The target here was the DNA/RNA-binding protein Alba from Thermoprotei, and the binder was a designed minibinder of 83 residues.

Target sequence: MPYNISLRKGSIVAEAVVYVGKRPAFKYVGACLSLFHSGHERVKVMARGLAIPKAIEVVERMRNHFMKDIIVERVDLGSEVLVREGGTPKRVSVISITLRRG

Starting binder sequence: NEAAENERRLEYLLNFLRNEAVGFPVSEAAKREALEIAEIMLEQLDERGDRPEDEDLRIFLEMMKESLEGELAEEEEEEEDEQ

The two are predicted to dock like this:
Amino acid sequence: MPYNISLRKGSIVAEAVVYVGKRPAFKYVGACLSLFHSGHERVKVMARGLAIPKAIEVVERMRNHFMKDIIVERVDLGSEVLVREGGTPKRVSVISITLRRG
Amino acid sequence: NEAAENERRLEYLLNFLRNEAVGFPVSEAAKREALEIAEIMLEQLDERGDRPEDEDLRIFLEMMKESLEGELAEEEEEEEDEQ
């Protein structure tokens, strides 16, 4: 598997980021698990606006059920101006939660 | 053997969820295949009994099955509306 070879050679430099959207939380939990399983040391869970409570749910499910030793290394809060297709720019809250394997 | 096949199955399910999370198109057929895989692995865990090292995997597979069953039921309704 090409990604296995890259992991063994320590050539993984891309950040592992999961953007939480409208899908059920489990999909994003699975994405985080996939990234950790592939060898990433950290996974960043990001969300905007109404998705922020779901991002917290994702982290809680990770910690409570799937990776009990996971560490919430960092939480960054802020806001950004988003321009969506067909819409006007608007200011929304954002969160970035950095998870690290314990 | 069975252990090696289950490792490939788990990798498939994890990649499946990752693809869905990042927005790659996932067909109904792919979802049905993932559901079948999760069901096969759950049956194998049941045959081995409840081992502590299998607890996390069992929880994952049960959530995978529930999520996919819900998605497939919703897609059936959407396809009827769109068709």

Everything that follows, complexes and verdicts alike, comes from computation; nobody measured binding, so each outcome is a forecast.

The first variant carried Leu14Asn + Met63Val on the binder. Together the swaps were predicted to be damaging, a plain loss. In the starting design, our first reference, Leu14 sat on the binder's first helix against the target's Leu33, Ser34 and His37, while Met63, on the third helix, rested on the target's Phe26. The variant gave no reliable placement, so its new contacts can't be read. Asn is more polar than Leu, which probably suited the neighborhood of Leu33 poorly, but the pair can't be separated. The starting design remained the reference.

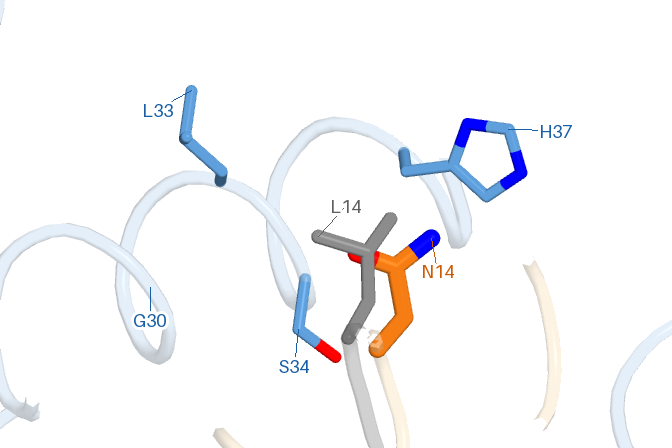
Leu14Asn laid onto the earlier design's pose, with the old side chain in gray, the new one in orange and the target's Gly30, Leu33, Ser34 and His37 in blue. Dashes in these pictures mark polar contacts in a single prediction; a bond that most other predictions lack is treated as absent in the text.

Next came Leu17Phe, alone. The modelled interface deteriorated plainly. Leu17 lies one helical turn along from Leu14, and in the reference it nestled against the target's Phe26, Lys27 and Gly30. With Phe there, the model no longer settled on a dependable arrangement. Phe is just as greasy as Leu but larger, so size rather than polarity may have been the trouble. The reference kept its Leu.

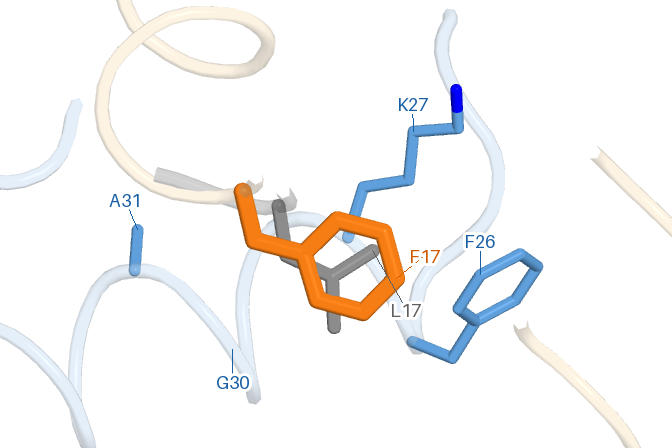
The Leu17Phe swap beside the target's Phe26, Lys27, Gly30 and Ala31.

The third variant combined Asn15Tyr + Arg18Asn, both on the binder's first helix. It was predicted to bind more weakly, again by a plain margin. Asn15 had only grazed the target's Ser34, whereas Arg18 had lain across Ala31, Ser34 and Leu35. No trustworthy pose came back. Asn is shorter than Arg and uncharged, so it could hardly have covered the same stretch of target helix; that is a likely contribution, though Tyr15 may have mattered as much. Neither swap was carried forward.

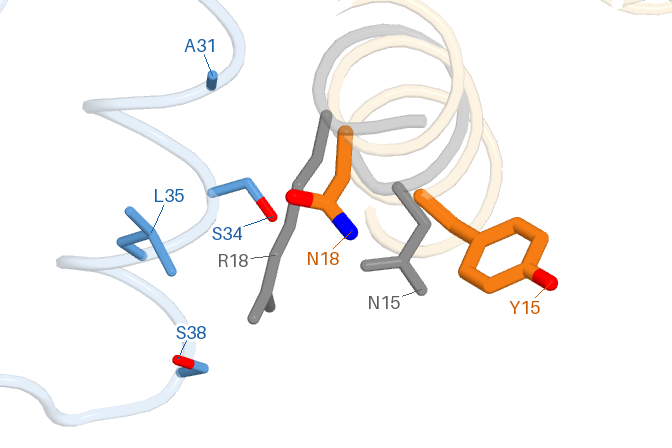
Arg18Asn and Asn15Tyr laid onto the earlier design's pose, near the target's Ala31, Ser34, Leu35 and Ser38.

Then Leu17Asp + Met63Trp. This pair was computed to be unfavorable, a plain loss. Leu17 had its place against Phe26, Lys27 and Gly30, and Met63 also touched Phe26, so both swaps fell around the same target ring. The model could not place the variant with confidence. Asp might have been expected to like Lys27, but it gives up the greasy surface that Leu offered Phe26, and that may have cost more. Trp63 changed at the same time, so the blame stays shared. The reference did not move.

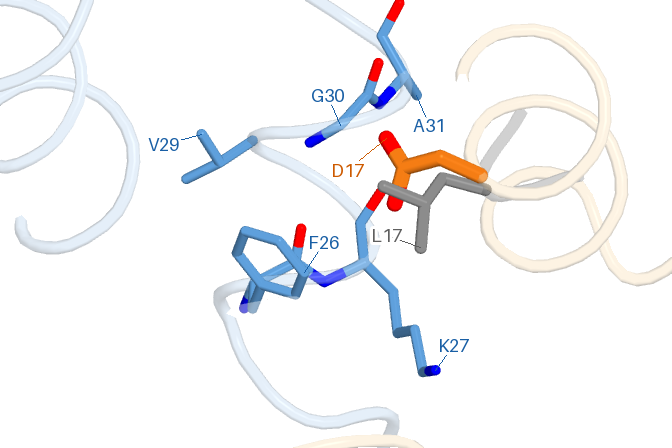
Leu17Asp laid onto the earlier design's pose, with the target's Phe26, Lys27, Val29, Gly30 and Ala31.

Glu20Trp was tried on its own. The swap was predicted to be damaging, and plainly so. Glu20, near the end of the first helix, had been busy: its side chain formed a salt bridge with the target's Lys27, and its backbone hydrogen-bonded to the target's Arg23. The variant's pose was too uncertain to show what replaced them. Trp carries no charge, so it could not have answered Lys27 as Glu did, and this is the simplest reading of the loss. Glu20 stayed.

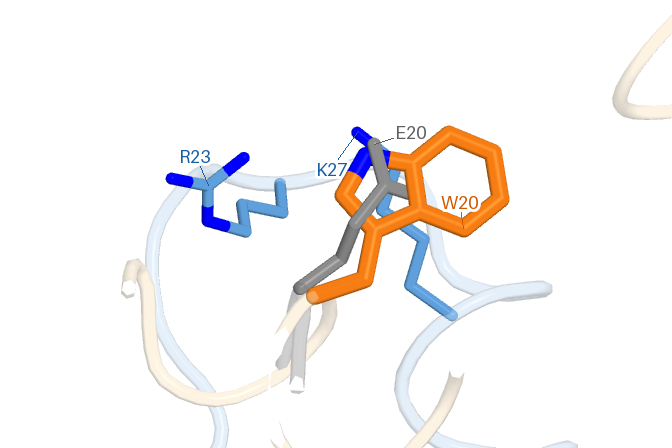
The Glu20Trp swap beside the target's Arg23 and Lys27.

The following variant joined Gly23Trp + Asp56Asn. The modelled interface deteriorated, a plain loss. The binder's Gly23, in the loop after the first helix, lightly brushed the target's Arg23, a residue that happens to share its number. Asp56, on the third helix, made similarly light contact with the target's His65 and Phe66. Afterwards neither position could be read reliably. Trp is vastly larger than Gly and may have crowded that loop, but Asn56 came with it, so the cause is open. Both original residues were retained.

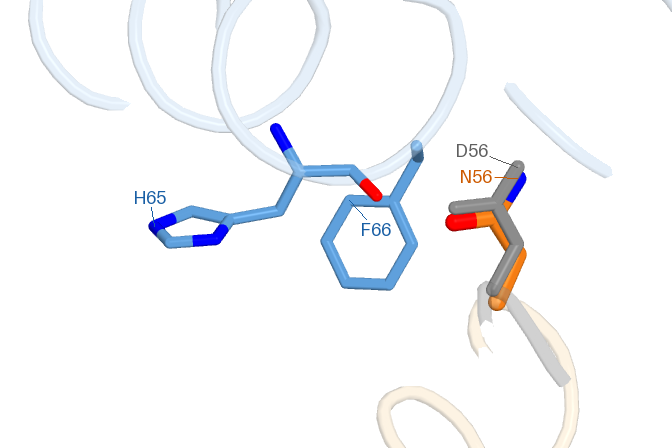
The Asp56Asn swap beside the target's His65 and Phe66.

Leu17Phe returned, this time as Leu17Phe + Ile59Met. The pair was predicted to bind more weakly, by a plain margin. Ile59, on the third helix, had only skimmed His65 and Phe66, while Leu17 held its usual spot on Phe26, Lys27 and Gly30. Once more there was no dependable pose. Phe17 had already been unfavorable alone, so its bulk probably contributed here too; what Met59 did, if anything, can't be told. The reference was unchanged.

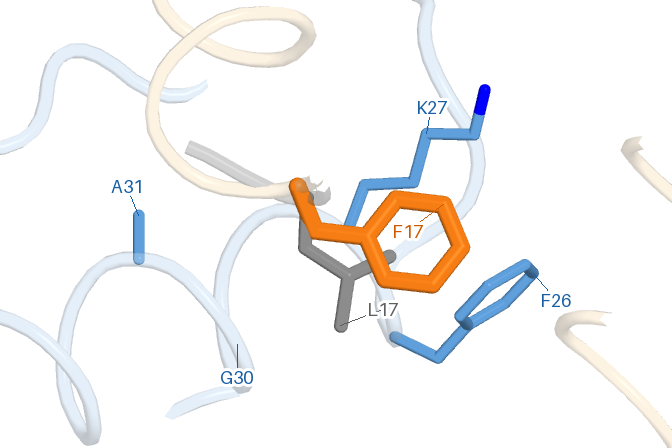
Leu17Phe, from the variant that also carried Ile59Met, with the target's Phe26, Lys27, Gly30 and Ala31.

Leu17Tyr was the next single swap. It was computed to be unfavorable, a plain loss. The contacts at stake were the same three, Phe26, Lys27 and Gly30, and the model again lost its grip on where the binder sat. Tyr is an aromatic of about Phe's size with a hydroxyl added. Both rings fared badly at this position, which fits the idea that the space beside Gly30 suits a medium-sized aliphatic side chain. Leu17 stayed in the reference.

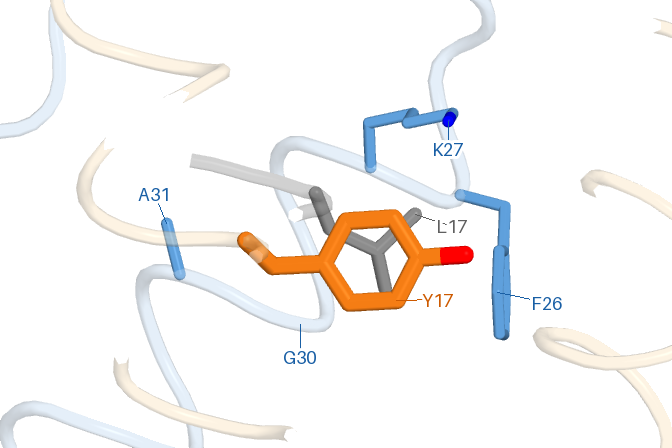
The Leu17Tyr swap beside the target's Phe26, Lys27, Gly30 and Ala31.

After that came Asp56Phe + Met63Phe, two rings on the third helix. Together they were predicted to be damaging, with a plain loss. Asp56 had been in light touch with His65 and Phe66, and Met63 had rested on Phe26. One might have hoped for ring-on-ring contact with either target Phe, but no confident arrangement emerged to show it. Extra bulk at one or both sites is a possible cause, and the contacts can't take us further. The reference kept Asp56 and Met63.

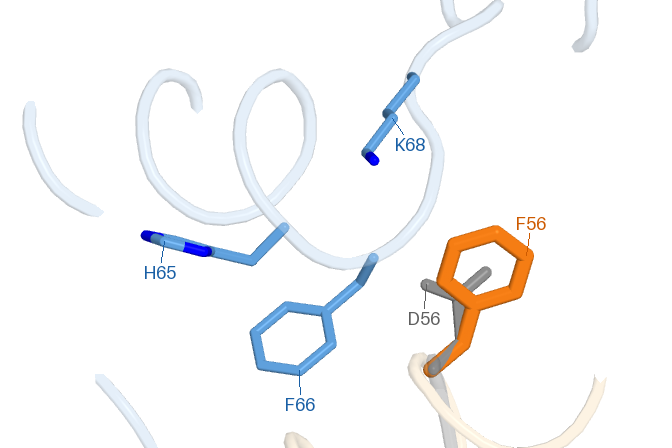
Asp56Phe laid onto the earlier design's pose, with the target's His65, Phe66 and Lys68.

The next variant held Asp56Pro + Gly70Glu, also both on the third helix. It was predicted to be advantageous, a plain gain. Pro56 made the same light contact with His65 and Phe66 that Asp56 had made, and position 70 had no lasting target contact before or after. The listed contacts therefore don't explain the improvement, and neither swap can claim it. Both were carried forward, so the reference now had Pro56 and Glu70.

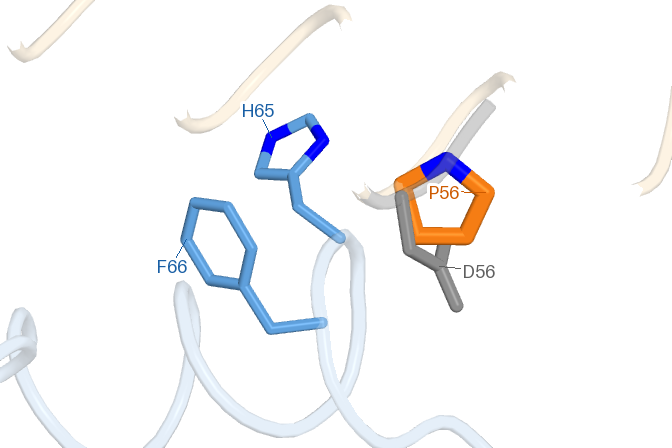
The Asp56Pro swap beside the target's His65 and Phe66.

On that background, Gln44Asn was tried alone. The modelled interface improved by a large margin. Yet residue 44, on the second helix, had no steady contact with the target either as Gln or as Asn. What changed lay elsewhere: the binder's Pro52, Glu53 and Pro56 all came to rest against the target's Tyr3. Those new contacts accompanied the gain, but how so small a change at a distant site would bring them about isn't clear. Asn44 joined the reference.

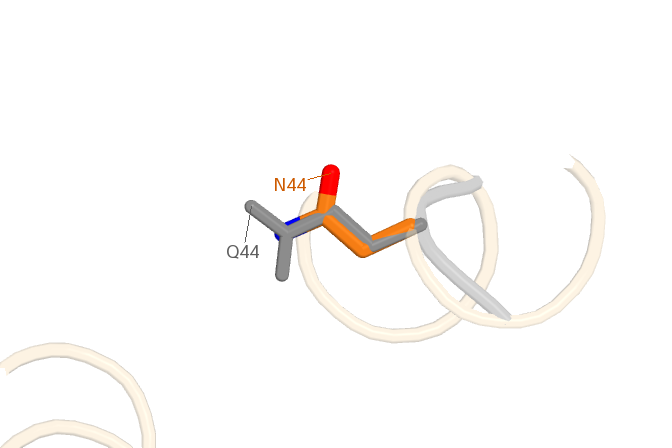
Gln44Asn, with the old binder laid onto the new pose; no target residue lies close enough to be drawn.

Position 20 came up again, now as Glu20Leu. The swap was predicted to be damaging, and the loss was large. At stake once more were Glu20's salt bridge with Lys27 and the backbone hydrogen bond to Arg23. The variant had no reliable pose. Leu is much smaller than Trp but equally uncharged, and the two failed alike, which points to the missing negative charge more than to size. The reference held on to Glu20.

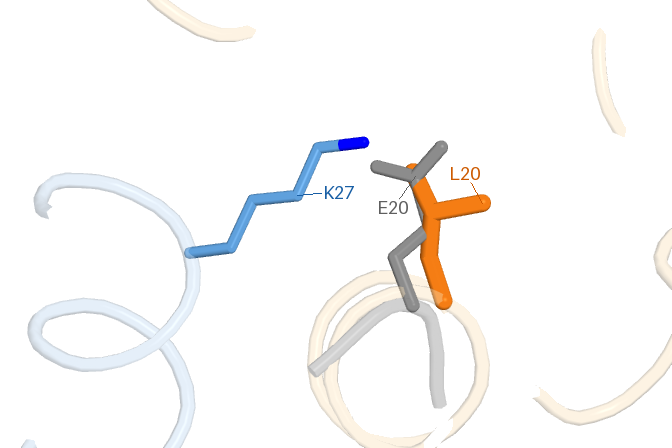
The Glu20Leu swap beside the target's Lys27.

Gly23Val followed, by itself. It was predicted to bind far more weakly. Gly23 had done no more than brush the target's Arg23, so little visible contact was at risk, and the variant's placement was too uncertain to inspect. Val is modest in size, yet any side chain at all is new bulk where Gly has none; that may be what the loop couldn't absorb. Gly23 stayed.

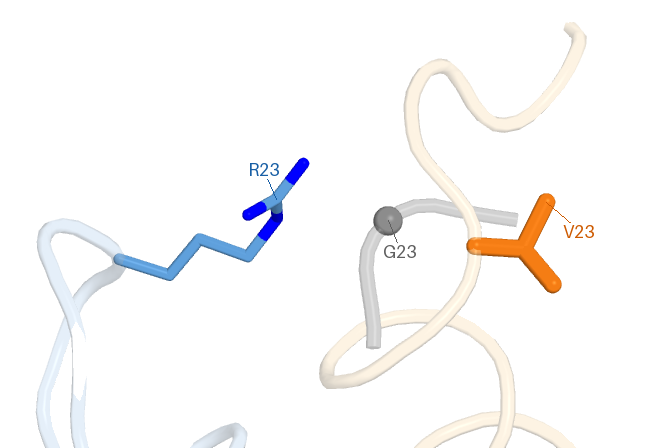
Gly23Val laid onto the earlier design's pose, with the target's Arg23.

Then Leu14Met + Asn15Tyr, neighbors on the first helix. The pair was computed to be strongly unfavorable. Leu14 had been packed against Leu33, Ser34 and His37, and in this reference Asn15 hydrogen-bonded to Ser34. No dependable contacts could be read afterwards. Met is still greasy, so lost polarity matching is not an obvious complaint at 14; Tyr15, far bulkier than Asn, may have disturbed the contact with Ser34. The two were never separated, however. Neither was kept.

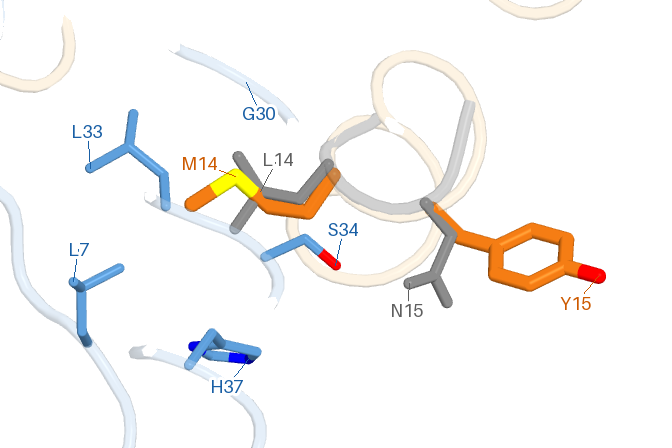
Leu14Met and Asn15Tyr laid onto the earlier design's pose, with the target's Leu7, Gly30, Leu33, Ser34 and His37.

The next variant paired Glu7Asp + Phe60Leu. It was predicted to be damaging, a large loss, and this time the pose was readable. Phe60, on the third helix, had spread over the target's Ile5, Phe26, Leu33 and Phe66; Leu60 kept only a glancing touch on Leu33 and Phe66. Glu7 had a salt bridge with the target's Arg8, and the shorter Asp7 made no lasting contact. Pro56 newly met Phe66, but Glu11 left His37, Ala21 left Lys27 and Pro52 left Tyr3. The smaller side chain at 60 probably explains the thinner contact there, though the overall loss belongs to the pair. The reference kept Glu7 and Phe60.

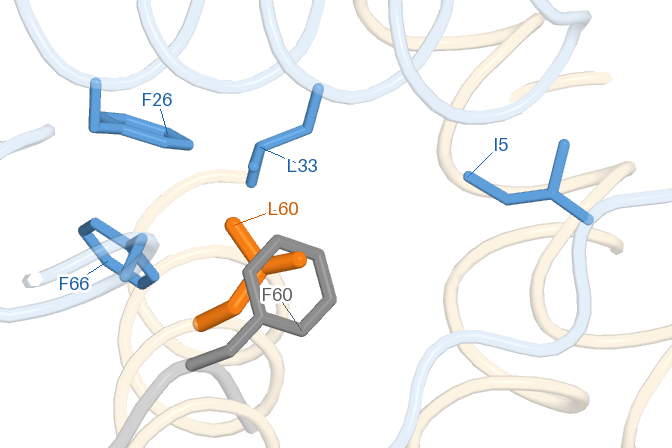
The Phe60Leu swap beside the target's Ile5, Phe26, Leu33 and Phe66.

Val26Ile + Met63Glu came next. The combination was predicted to be advantageous, a plain gain. Residue 26, in a loop, had no steady target contact in either form. Met63 had touched Phe26, Arg61 and Phe66; Glu63 stayed on Phe26, gave up Phe66 and formed a salt bridge with Arg61. Elsewhere, Arg18 gained a hydrogen bond to Ser38, Leu14 moved from His37 toward Gly30, and Glu20 now also lay against Arg23, while Ala21 lost Lys27 and Tyr28. A negative charge facing Arg61 is a sensible partial explanation, but Ile26 can't be ruled out. Both swaps entered the reference.

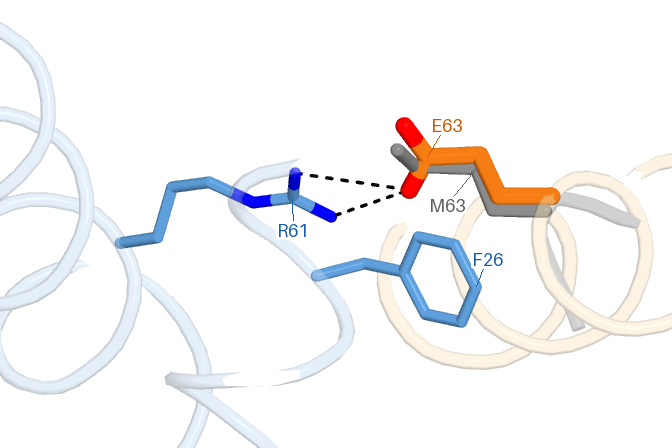
Met63Glu beside the target's Phe26 and Arg61, with the old binder laid onto the new pose.

Asn15Arg + Met64Tyr was then tested on that reference. The modelled interface deteriorated, a plain loss. Arg15 only grazed Ser34, without the hydrogen bond Asn15 had made, while Tyr64 still rested on Phe26, as Met64 had. Nearby, Leu17 drew away from Phe26 and Arg18 from Ala31. Arg is much larger than Asn, which may have strained this tight stretch of helix; Tyr64 kept its own contact but could still have contributed. Neither swap was adopted.

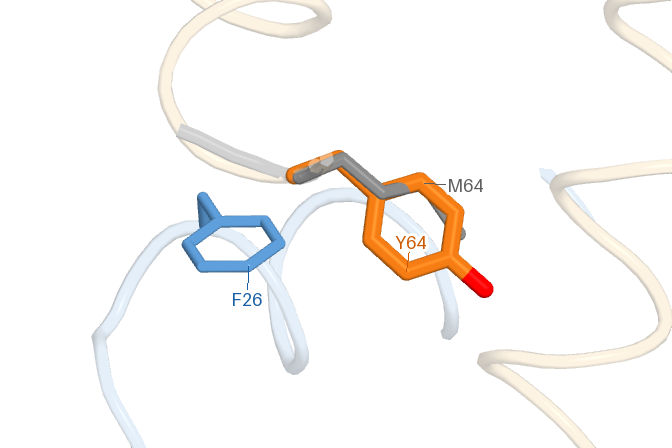
The Met64Tyr swap beside the target's Phe26.

That left the reference with Asp56Pro, Gly70Glu, Gln44Asn, Val26Ile and Met63Glu as the best design overall, a large predicted gain over the start.

Best binder sequence: NEAAENERRLEYLLNFLRNEAVGFPISEAAKREALEIAEIMLENLDERGDRPEDEPLRIFLEEMKESLEEELAEEEEEEEDEQ

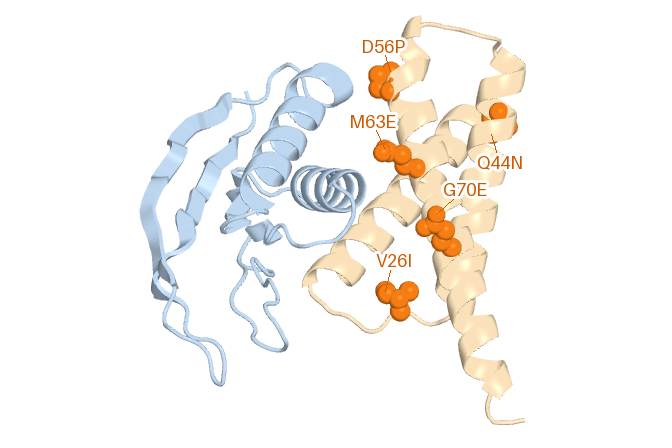
The whole final complex, with the target in pale blue, the binder in pale orange, and the side chains that differ from the start as orange spheres.

So what do the predictions favor against this target? A greasy stripe, first of all, flanked by well-placed charge. Leu17 is the clearest case: it met Phe26, Lys27 and Gly30, and Phe and Tyr were each unfavorable there alone, as was Asp in a pair. A medium-sized aliphatic residue looks right. Leu14 served Leu33 and Ser34 nearby, though its swaps to Asn and Met were only seen in company. On the third helix, Phe60 covered Phe26, Gly30 and Phe66 in the final model, and a broad ring seems worth keeping, with the caution that Leu60 was tested alongside Asp7.

Around that stripe, the target's basic residues appear to want acids. Glu20 faced Lys27 and Arg23, and both uncharged replacements failed by themselves. Glu63 paired with Arg61 in a favorable variant, whereas Val, Trp and Phe at 63 all appeared in unfavorable ones, each with a partner swap. Glu71 also bridged to Lys27, but it was never varied. Arg18 suited the Ala31, Ser34 and Leu35 surface and later reached Ser38; its one replacement, Asn, came with Tyr15.

Position 15 seems to want something small and polar beside Ser34: Tyr twice and Arg once went with losses, always in pairs. In the loop, Gly23 is best left bare, since Val alone was strongly unfavorable. Pro56 was favorable together with Glu70, while Asn and Phe at 56 sat in losing pairs. And Asn44 is a reminder to stay humble: a large predicted gain came from a residue that never touched the target, for reasons its contacts don't reveal.